# Substitutions in a minibinder against a periplasmic heavy metal sensor

The target, a periplasmic heavy metal sensor from Salinimicrobium catena, or possibly one domain of it: MKPTKKLKLIFFTLFTLFTGSMAFSQAVGQPEPTRDLEMQVGREVARWEDELSLRAKQAALMERKYIEFALKREEVLKTDIPQETKIKQLVALKLQETRDMRDILTGPQYERYLELLEAEADE

The starting binder, 82 residues long: DENERKREKKRKKIEKILEIIKREMKEVPGEDDDQELINKVLDILEEIANELPEIISEEEDEHEIRILIKVFYKLIWRYLEQ

In silico complex, binder last:
């Protein structure tokens, strides 16, 4: 699988640059979310608020992050790049999103968050 | 030296992630209609594992990694099946 080694290098480079660029774009040029996106994220965060017993500040921070990552995922999906590159970038965004939740949530809340993510993956 | 220690830690972390993938995602090979898709998902997940150690915090434990691997597997599966 000779293309696999070149593909891994390309993915690693894009993954690193994409992560850095998304952080910079977040500060400078991230697009405005649509009303539909805001409502969808709001419903998802309301579910997390109920499941994790979030305080108001935690819920607000989570909502801002979920909007940020939803916009990043939309940008990846509409970019004309190979399917496997898109998949790897979407996985990277999921990892980053989960890590940002670790910073917002308490230890027990984060453990519950992971358990619920696992349950969703098992279904 | 310090660079060699970093390389060894990265290599061991990759090996552990790959071991978790094999353990958690073991399927009986055979006549399953989904076997080709399963193999493709596992190939992509293994490629990601080789890239993850430079991005994953050194503080993530095996329990967290196991769960994330399952989440990533499902995410890859859903994207490929559409």
């Amino acid at each position: 699988m000779k293309p696999t080694k070149k593909l891994k290098l390309i993915f690693f480079t894009l993954f690193t640059l994409f992560t850095g660029s998304m952080a910079f774009s977040q500060a400078v040029g991230q697009p405005e979310p649509t009303r539909d996106l805001e409502m969808q994220v709001g419903r998802e965060v309301a579910r997390w608020e109920d499941e994790l017993s979030l305080r108001a500040k935690q819920a607000a921070l989570m909502e801002r992050k979920y909007i940020e990552f939803a916009l990043k995922r939309e940008e990846v999906l509409k970019t004309d790049i190979p399917q496997e590159t898109k998949i790897k970038q979407l996985v990277a965004l999921k990892l980053q999103e989960t890590r940002d939740m670790r910073d917002i949530l308490t230890g027990p809340q984060y453990e519950r968050y992971l358990e619920l993510l696992e349950a969703e993956a098992d279904e | 030296d310090e660079n060699e220690r970093k390389r060894e830690k990265k290599r061991k972390k990759i090996e552990k992630i790959l071991e978790i993938i094999k353990r958690e995602m073991k399927e009986v090979p055979g006549e399953d209609d989904d076997q080709e898709l399963i193999n493709k998902v596992l190939d992509i997940l293994e490629e990601i594992a080789n890239e993850l150690p430079e991005i994953i915090s050194e503080e993530e434990d095996e329990h967290e990694i196991r769960i994330l691997i399952k989440v990533f597997y499902k995410l890859i599966w859903r994207y490929l099946e559409q």

The site ran along the target's C-terminal helices. Target Ile87, Val91 and Leu95 formed a hydrophobic strip, bordered by Glu84, Lys88 and Lys94. Farther along lay the basic pair Arg99 and Arg102, then Tyr110, Leu114 and an acidic end bearing Glu118 and Asp122. The binder covered this surface with its second and third helices and the loop between them.

Every structure and binding outcome here was computed, not measured. All substitutions were in the binder, and each mutant was built on and compared with the baseline, the best design up to that point.

## E51L, I55S, E60D and F72N

The story with this mutant was that it was predicted to bind far worse than the baseline. Leu51 gave up the salt bridge to target Lys88, while Asp60 kept those to target Arg99 and Arg102. Ser55 retained a backbone hydrogen bond to target Arg99 but left Leu95, and Asn72 no longer reached target Lys94. The binder also shifted. Putting small polar groups against the hydrophobic strip was a plausible cost.

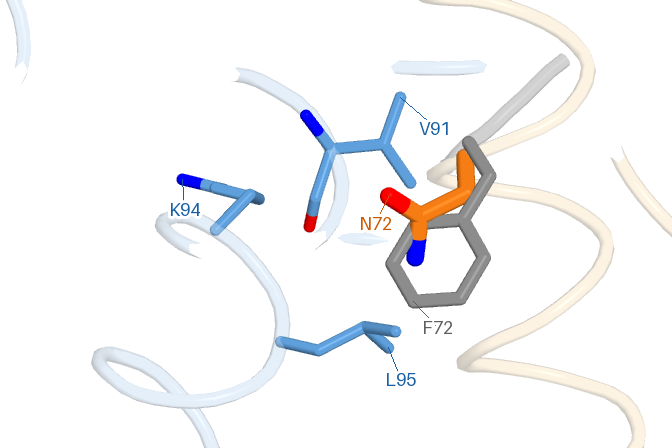
F72N, with the old side chain in gray, the new one in orange, and target Val91, Lys94 and Leu95 in blue. Dashes in these pictures mark polar contacts in a single prediction; the text goes by what most predictions agree on, which may be fewer bonds.

## I48Q, S57D, Y79F and L80Y

Examined for binding, this mutant showed a large predicted loss. Gln48 kept target Val91 but lost Lys88, and Phe79, lacking the hydroxyl, lost target Leu77 and Leu90. Tyr80 still met target Ile87, and Asp57 made no lasting contact. The binder moved, and thinner packing around the strip may have contributed.

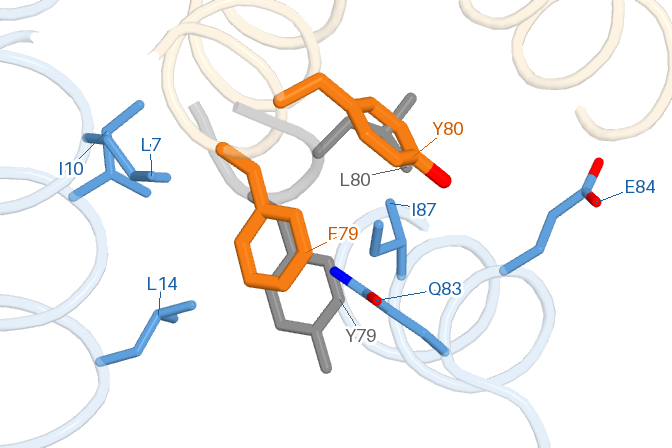
Y79F and L80Y near target Gln83, Glu84 and Ile87, with the old binder overlaid on the new pose.

## E51Q and I76M

In silico, affinity fell far below the baseline. Glu51 had paired with target Lys88, and Ile76 had rested against target Ile87 and Val91. The mutant could not be placed reliably, so its contacts offered no explanation, although flexible methionine may have been a poor stand-in for branched isoleucine.

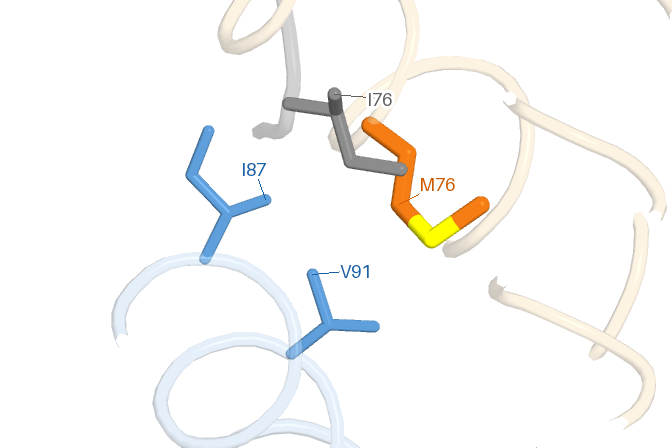
I76M beside target Ile87 and Val91.

## E51L and L75N

This mutant was expected to bind much more weakly. It removed the charge facing target Lys88 and put an amide where Leu75 had lain along target Lys94. Lysine's hydrocarbon stem makes a good partner for leucine, so that may have mattered, but the modelled complex was too uncertain to tell.

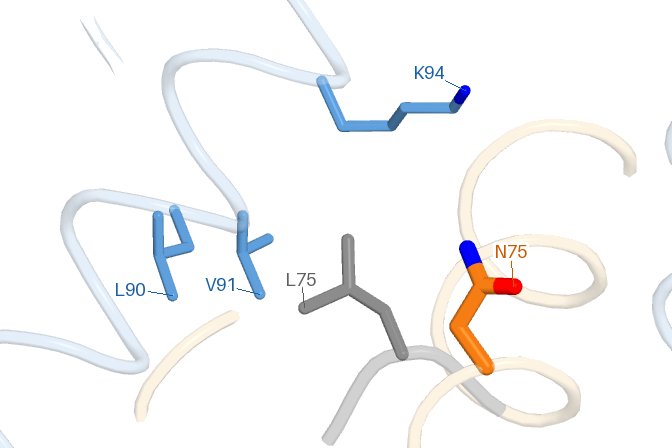
L75N near target Leu90, Val91 and Lys94, overlaid on the earlier pose.

## E51S, I55L, I67M and V71E

For target binding, the computed result was a steep loss, with no dependable binding mode. Besides the Glu51 salt bridge, the substitutions touched Ile55 on target Leu95, Ile67 on target Leu114 and Glu118, and Val71 on target Lys94 and Leu117. Burying a carboxylate at position 71 could have been costly, though nothing isolated it.

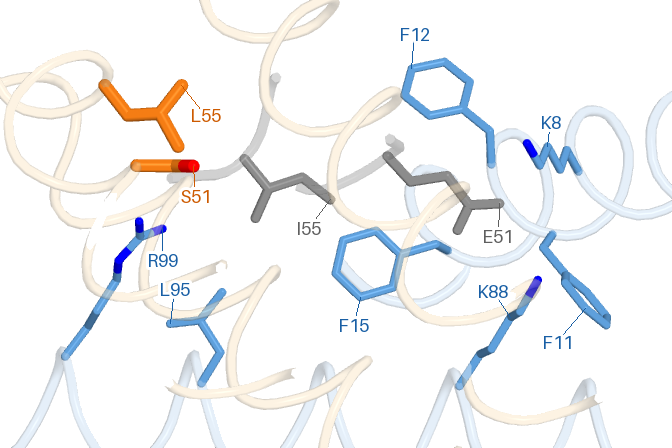
I55L and E51S near target Lys88, Leu95 and Arg99, overlaid on the earlier pose.

## E47W, E51V, L52F and E64K

Modelled affinity declined sharply. Trp47 leaned on target Lys88 without the former salt bridge, Val51 held no stable contact, and Phe52 reached target Ala92. Lys64 stayed on target Leu114 and met Glu111, but surrendered the salt bridge to Arg102 and the hydrogen bond to Tyr110. The binder slid, taking its Ile44 off the target. Reversing the charge beside target Arg102 was a likely contributor.

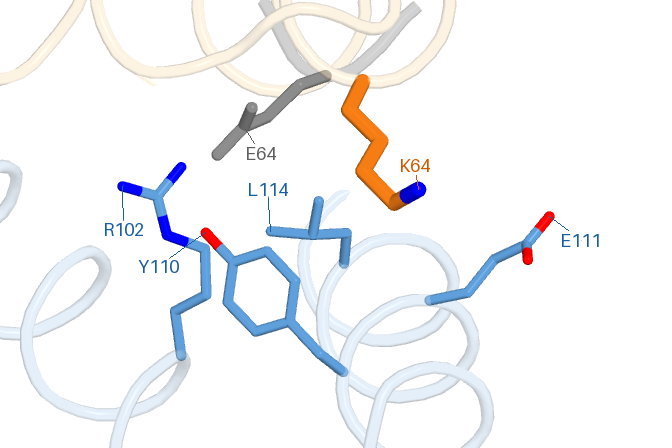
E64K among target Arg102, Tyr110, Glu111 and Leu114.

## E54D, I56T, K74R and Y79W

Here the prediction was for far poorer binding, and no trustworthy complex emerged. Glu54 and Ile56 had contributed little direct contact. Lys74, however, had hydrogen-bonded to the backbone of target Glu123, and Tyr79 had nestled among target Leu77, Gln83, Ile87 and Leu90. The larger replacements may have fitted those places badly.

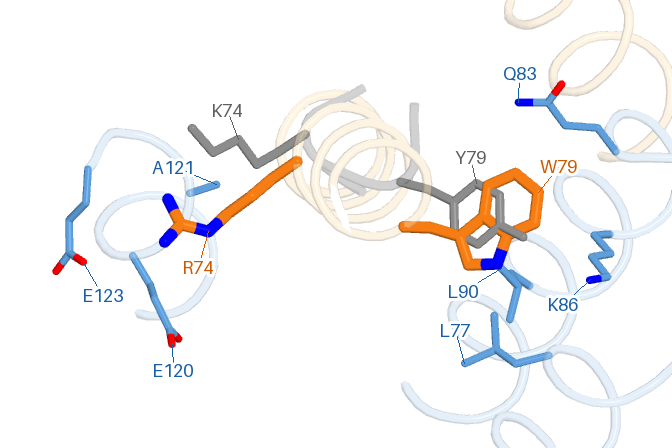
Y79W and K74R with target Leu77, Gln83, Leu90, Ala121 and Glu123.

## E60M and L68Y

Predicted binding came out roughly level with the baseline. Met60 abandoned the salt bridges to target Arg99 and Arg102. Where Leu68 had met only target Thr98, Tyr68 added Leu95 and Arg99 and hydrogen-bonded to Tyr110. Gain and loss may have cancelled, and neither substitution was carried forward.

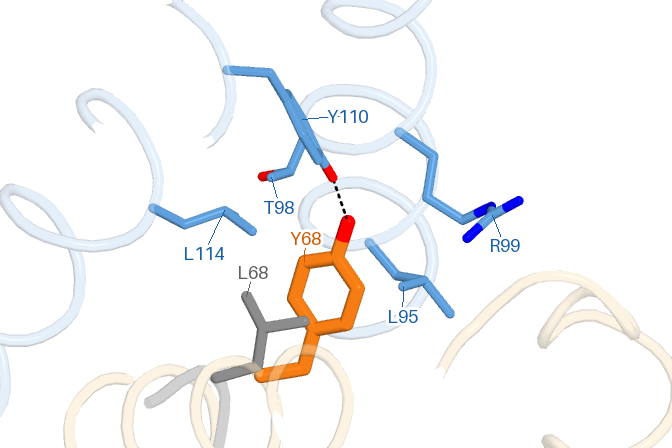
L68Y among target Leu95, Thr98, Arg99 and Tyr110, with the old binder overlaid on the new pose.

## E60D and L68I

In silico, this mutant's affinity dropped a long way. Asp60 preserved the salt bridges to target Arg99 and Arg102, and Ile68 kept target Thr98 while adding Leu95. The contacts did not explain the loss.

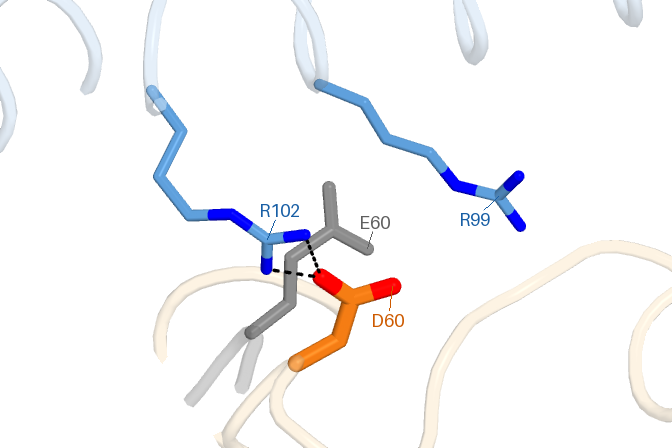
E60D facing target Arg99 and Arg102, with the old binder overlaid on the new pose.

## I48V, R66E, L68K and L75V

The verdict on this mutant was much weaker predicted binding, with the binder displaced. Glu66 turned a salt bridge with target Glu118 into a meeting of like charges, and Lys68 brought a positive charge near target Arg102. The shorter Val48 lost target Lys88, and Val75 only grazed target Val91 and Lys94. Repulsion and looser packing probably both played a part.

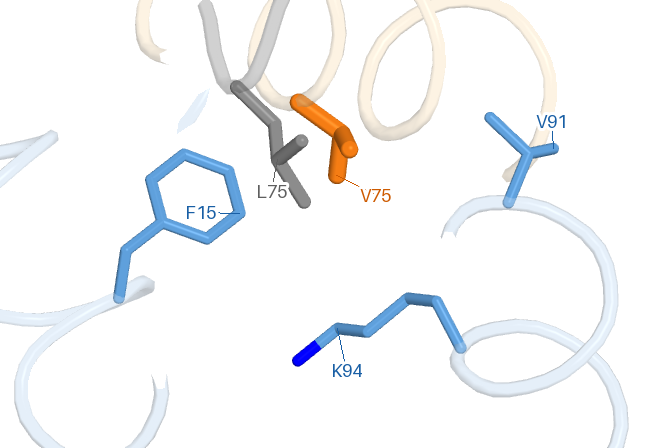
L75V near target Val91 and Lys94, with the old binder overlaid on the new pose.

## K40G, S57E, I67L and L68T

Assessed against the baseline, this mutant gave a heavy computed loss and no credible placement. Lys40 and Ser57 had only brushed the target, whereas Ile67 had covered target Leu114 and Glu118, and Leu68 had met Thr98. Glycine and threonine are both poor helix formers, so the binder's own helices may have suffered too.

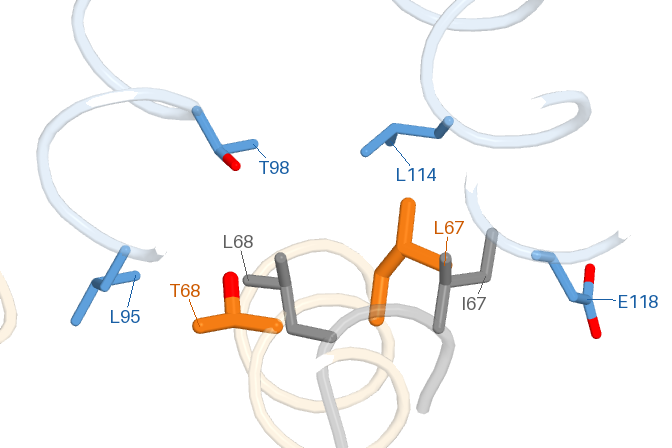
I67L and L68T near target Leu95, Thr98, Leu114 and Glu118, overlaid on the earlier pose.

## N50D and E64W

Predicted affinity fell steeply, and the binder's position became uncertain. Asn50 had no regular partner on the target, which made E64W the likelier cause. A bulky, neutral indole could not reproduce the salt bridge from Glu64 to target Arg102, nor accept a hydrogen bond from target Tyr110 as the carboxylate could.

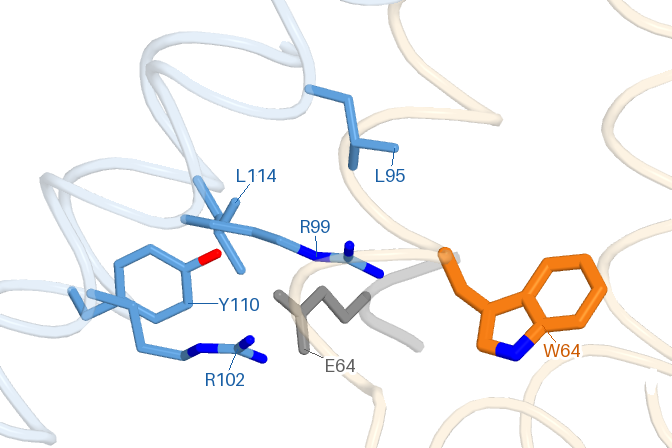
E64W near target Arg102, Tyr110 and Leu114, overlaid on the earlier pose.

## L68F and F72Y

This mutant was modelled as binding far less well. Phe68 touched target Leu95 and Thr98, and Tyr72 kept the contacts with target Val91, Lys94 and Leu95, so no lost contact explained the result. Phe68 lacked the hydroxyl with which Tyr68 had reached target Tyr110, while Tyr72 brought one into greasy surroundings; either might have mattered.

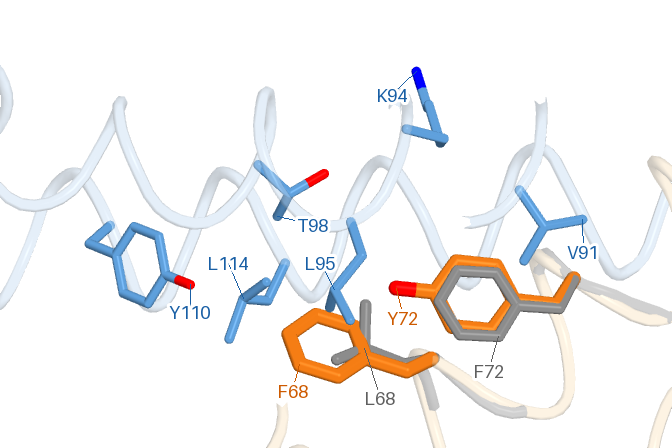
F72Y and L68F against target Val91, Lys94, Leu95 and Thr98, with the old binder overlaid on the new pose.

## E47V and E64K

On binding, the calculation returned a large loss. Val47 touched target Lys88 but could not pair with its charge. Lys64 formed a salt bridge with target Glu111, leaving Arg102 and Tyr110, and the binder shifted. As with the earlier E64K mutant, this suggested that an acid suited position 64 better.

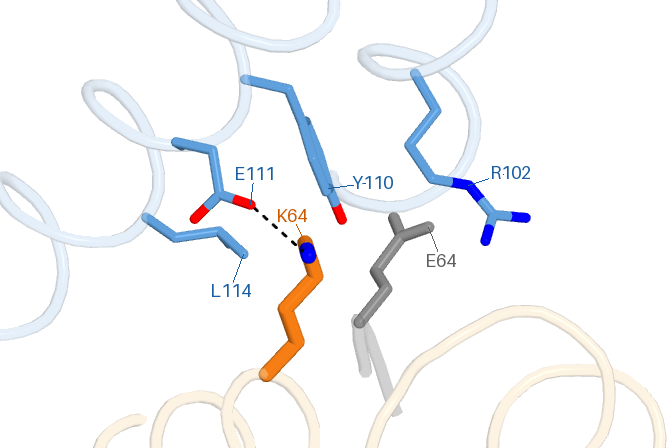
E64K with target Arg102, Tyr110, Glu111 and Leu114.

## E47R and R66Y

In silico, affinity improved over the baseline. Glu47 had paired with target Lys88 but sat close to the like charge of target Glu84; Arg47 formed a salt bridge with Glu84 instead. Tyr66 gave up a salt bridge to target Glu118 and merely skimmed it, while binder Glu59 picked up target Arg102. Turning repulsion into attraction seemed the best explanation, though Arg47 was never tested alone. Both substitutions entered the baseline.

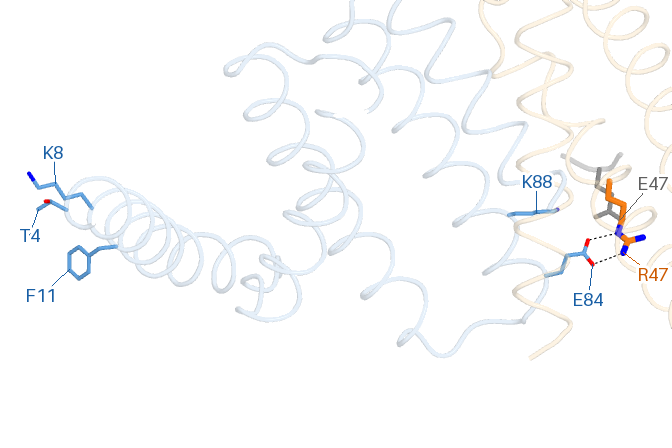
E47R beside target Glu84 and Lys88.

## I67V and K70R

The upshot for this mutant was weaker predicted binding than the new baseline. Val67 still met target Leu114 and Glu118, and Arg70 kept the salt bridges to target Glu118 and Asp122. Only the distant contact between binder Ile44 and target Glu84 disappeared. The contacts explained little, although the smaller valine may have filled its space less well.

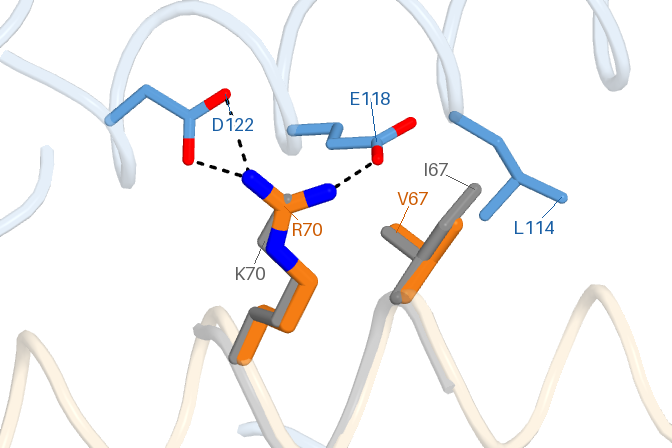
K70R and I67V facing target Leu114, Glu118 and Asp122, with the old binder overlaid on the new pose.

## K74R and I76A

Judged on target binding, this mutant suffered a large predicted loss and could not be positioned with confidence. Lys74 had engaged target Ala121 and the Glu123 backbone, and Ile76 had covered target Ile87. Alanine probably left a gap against the strip, but Arg74 had also appeared in an earlier losing mutant and could not be cleared.

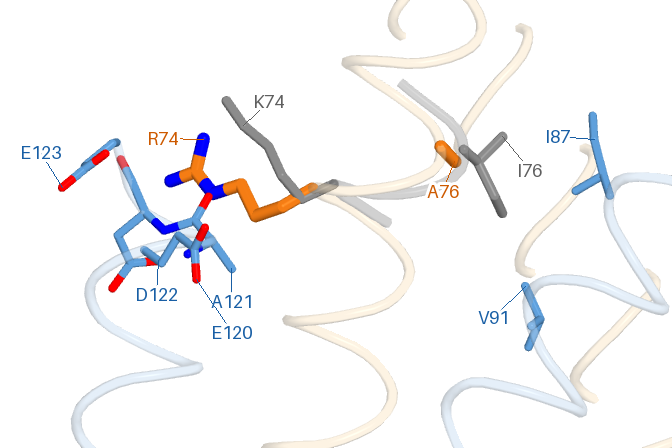
K74R and I76A near target Ile87, Ala121 and Glu123, overlaid on the earlier pose.

## Q35I, E51V, L52I and F72L

Computed affinity rose above the baseline. Ile52 settled on target Leu95, where Leu52 had made no stable contact, and binder Ile55 gained target Ala92 and Gln96. Leu72 kept the phenylalanine's partners, target Val91, Lys94 and Leu95, while position 35 stayed out of contact. Val51 only skirted the strip and gave up the salt bridge to target Lys88, so that bridge appeared dispensable here.

The hydrogen bond to target Tyr110 also passed from binder Glu64 to Glu60. Snugger aliphatic packing around target Leu95 was a reasonable reading, but no single substitution could be credited. All four were carried forward.

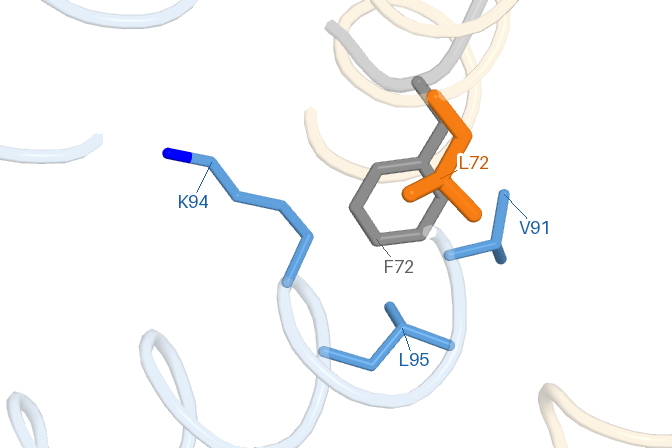
F72L against target Val91, Lys94 and Leu95, with the old binder overlaid on the new pose.

## L18T and I48L

This mutant was predicted to bind far worse, with no convincing complex. Ile48 had lain against target Lys88 and Val91, and leucine's different branching may have spoiled that fit. Leu18, in the binder's first helix, had no consistent target contact, but threonine there could have disturbed the fold.

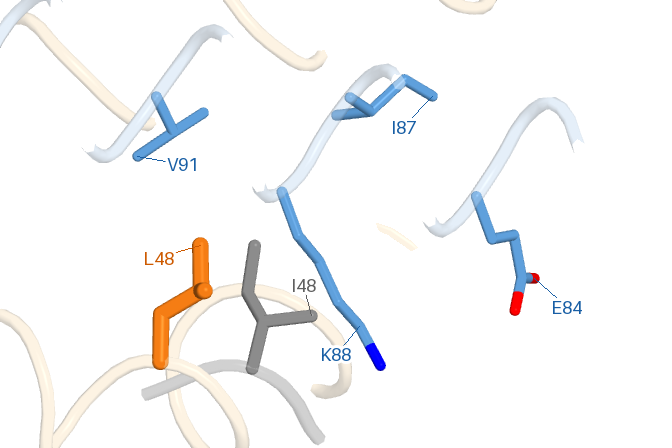
I48L among target Glu84, Ile87, Lys88 and Val91.

## The best design

The best design combined Q35I, E47R, E51V, L52I, R66Y and F72L. It was predicted to bind far better than the start, with a confidently modelled interface.

Its sequence: DENERKREKKRKKIEKILEIIKREMKEVPGEDDDIELINKVLDILERIANVIPEIISEEEDEHEIYILIKVLYKLIWRYLEQ

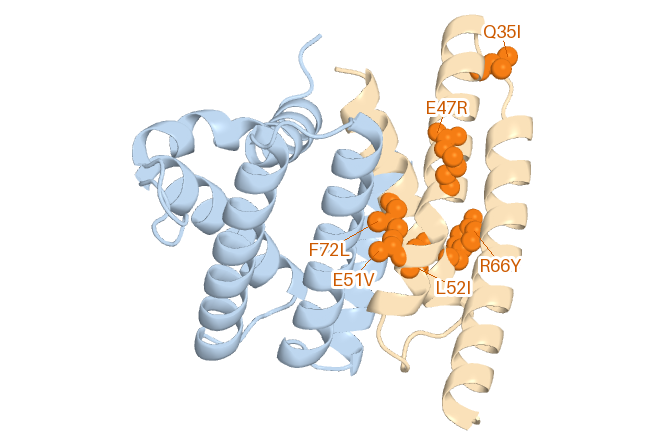
The final complex, with the target in pale blue, the binder in pale orange and side chains differing from the start as orange spheres.

## What this target wanted

The predictions favored an aliphatic face against target Ile87, Val91, Lys94 and Leu95. The binder supplied it with isoleucines at 44, 48, 52, 55 and 76, along with Val71, Leu72 and Leu75. Beyond that face, binder Tyr79 met target Ile87 and Leu90, Leu68 met Thr98, and Ile67 covered Leu114.

Around this core they favored complementary charges: binder Arg47 opposite target Glu84, glutamates at 59, 60 and 64 around target Arg102 and Tyr110, Lys70 opposite target Glu118 and Asp122, and Lys74 reaching the target's terminal backbone. The original salt bridges from binder positions 51 and 66 could be spared.

They disfavored mutants that put polar groups on the hydrophobic face, set like charges together, or replaced binder Ile48, Glu64, Ile67, Lys74, Leu75, Ile76 or Tyr79, even conservatively. Because substitutions always came in groups, these preferences remained inferences about individual positions.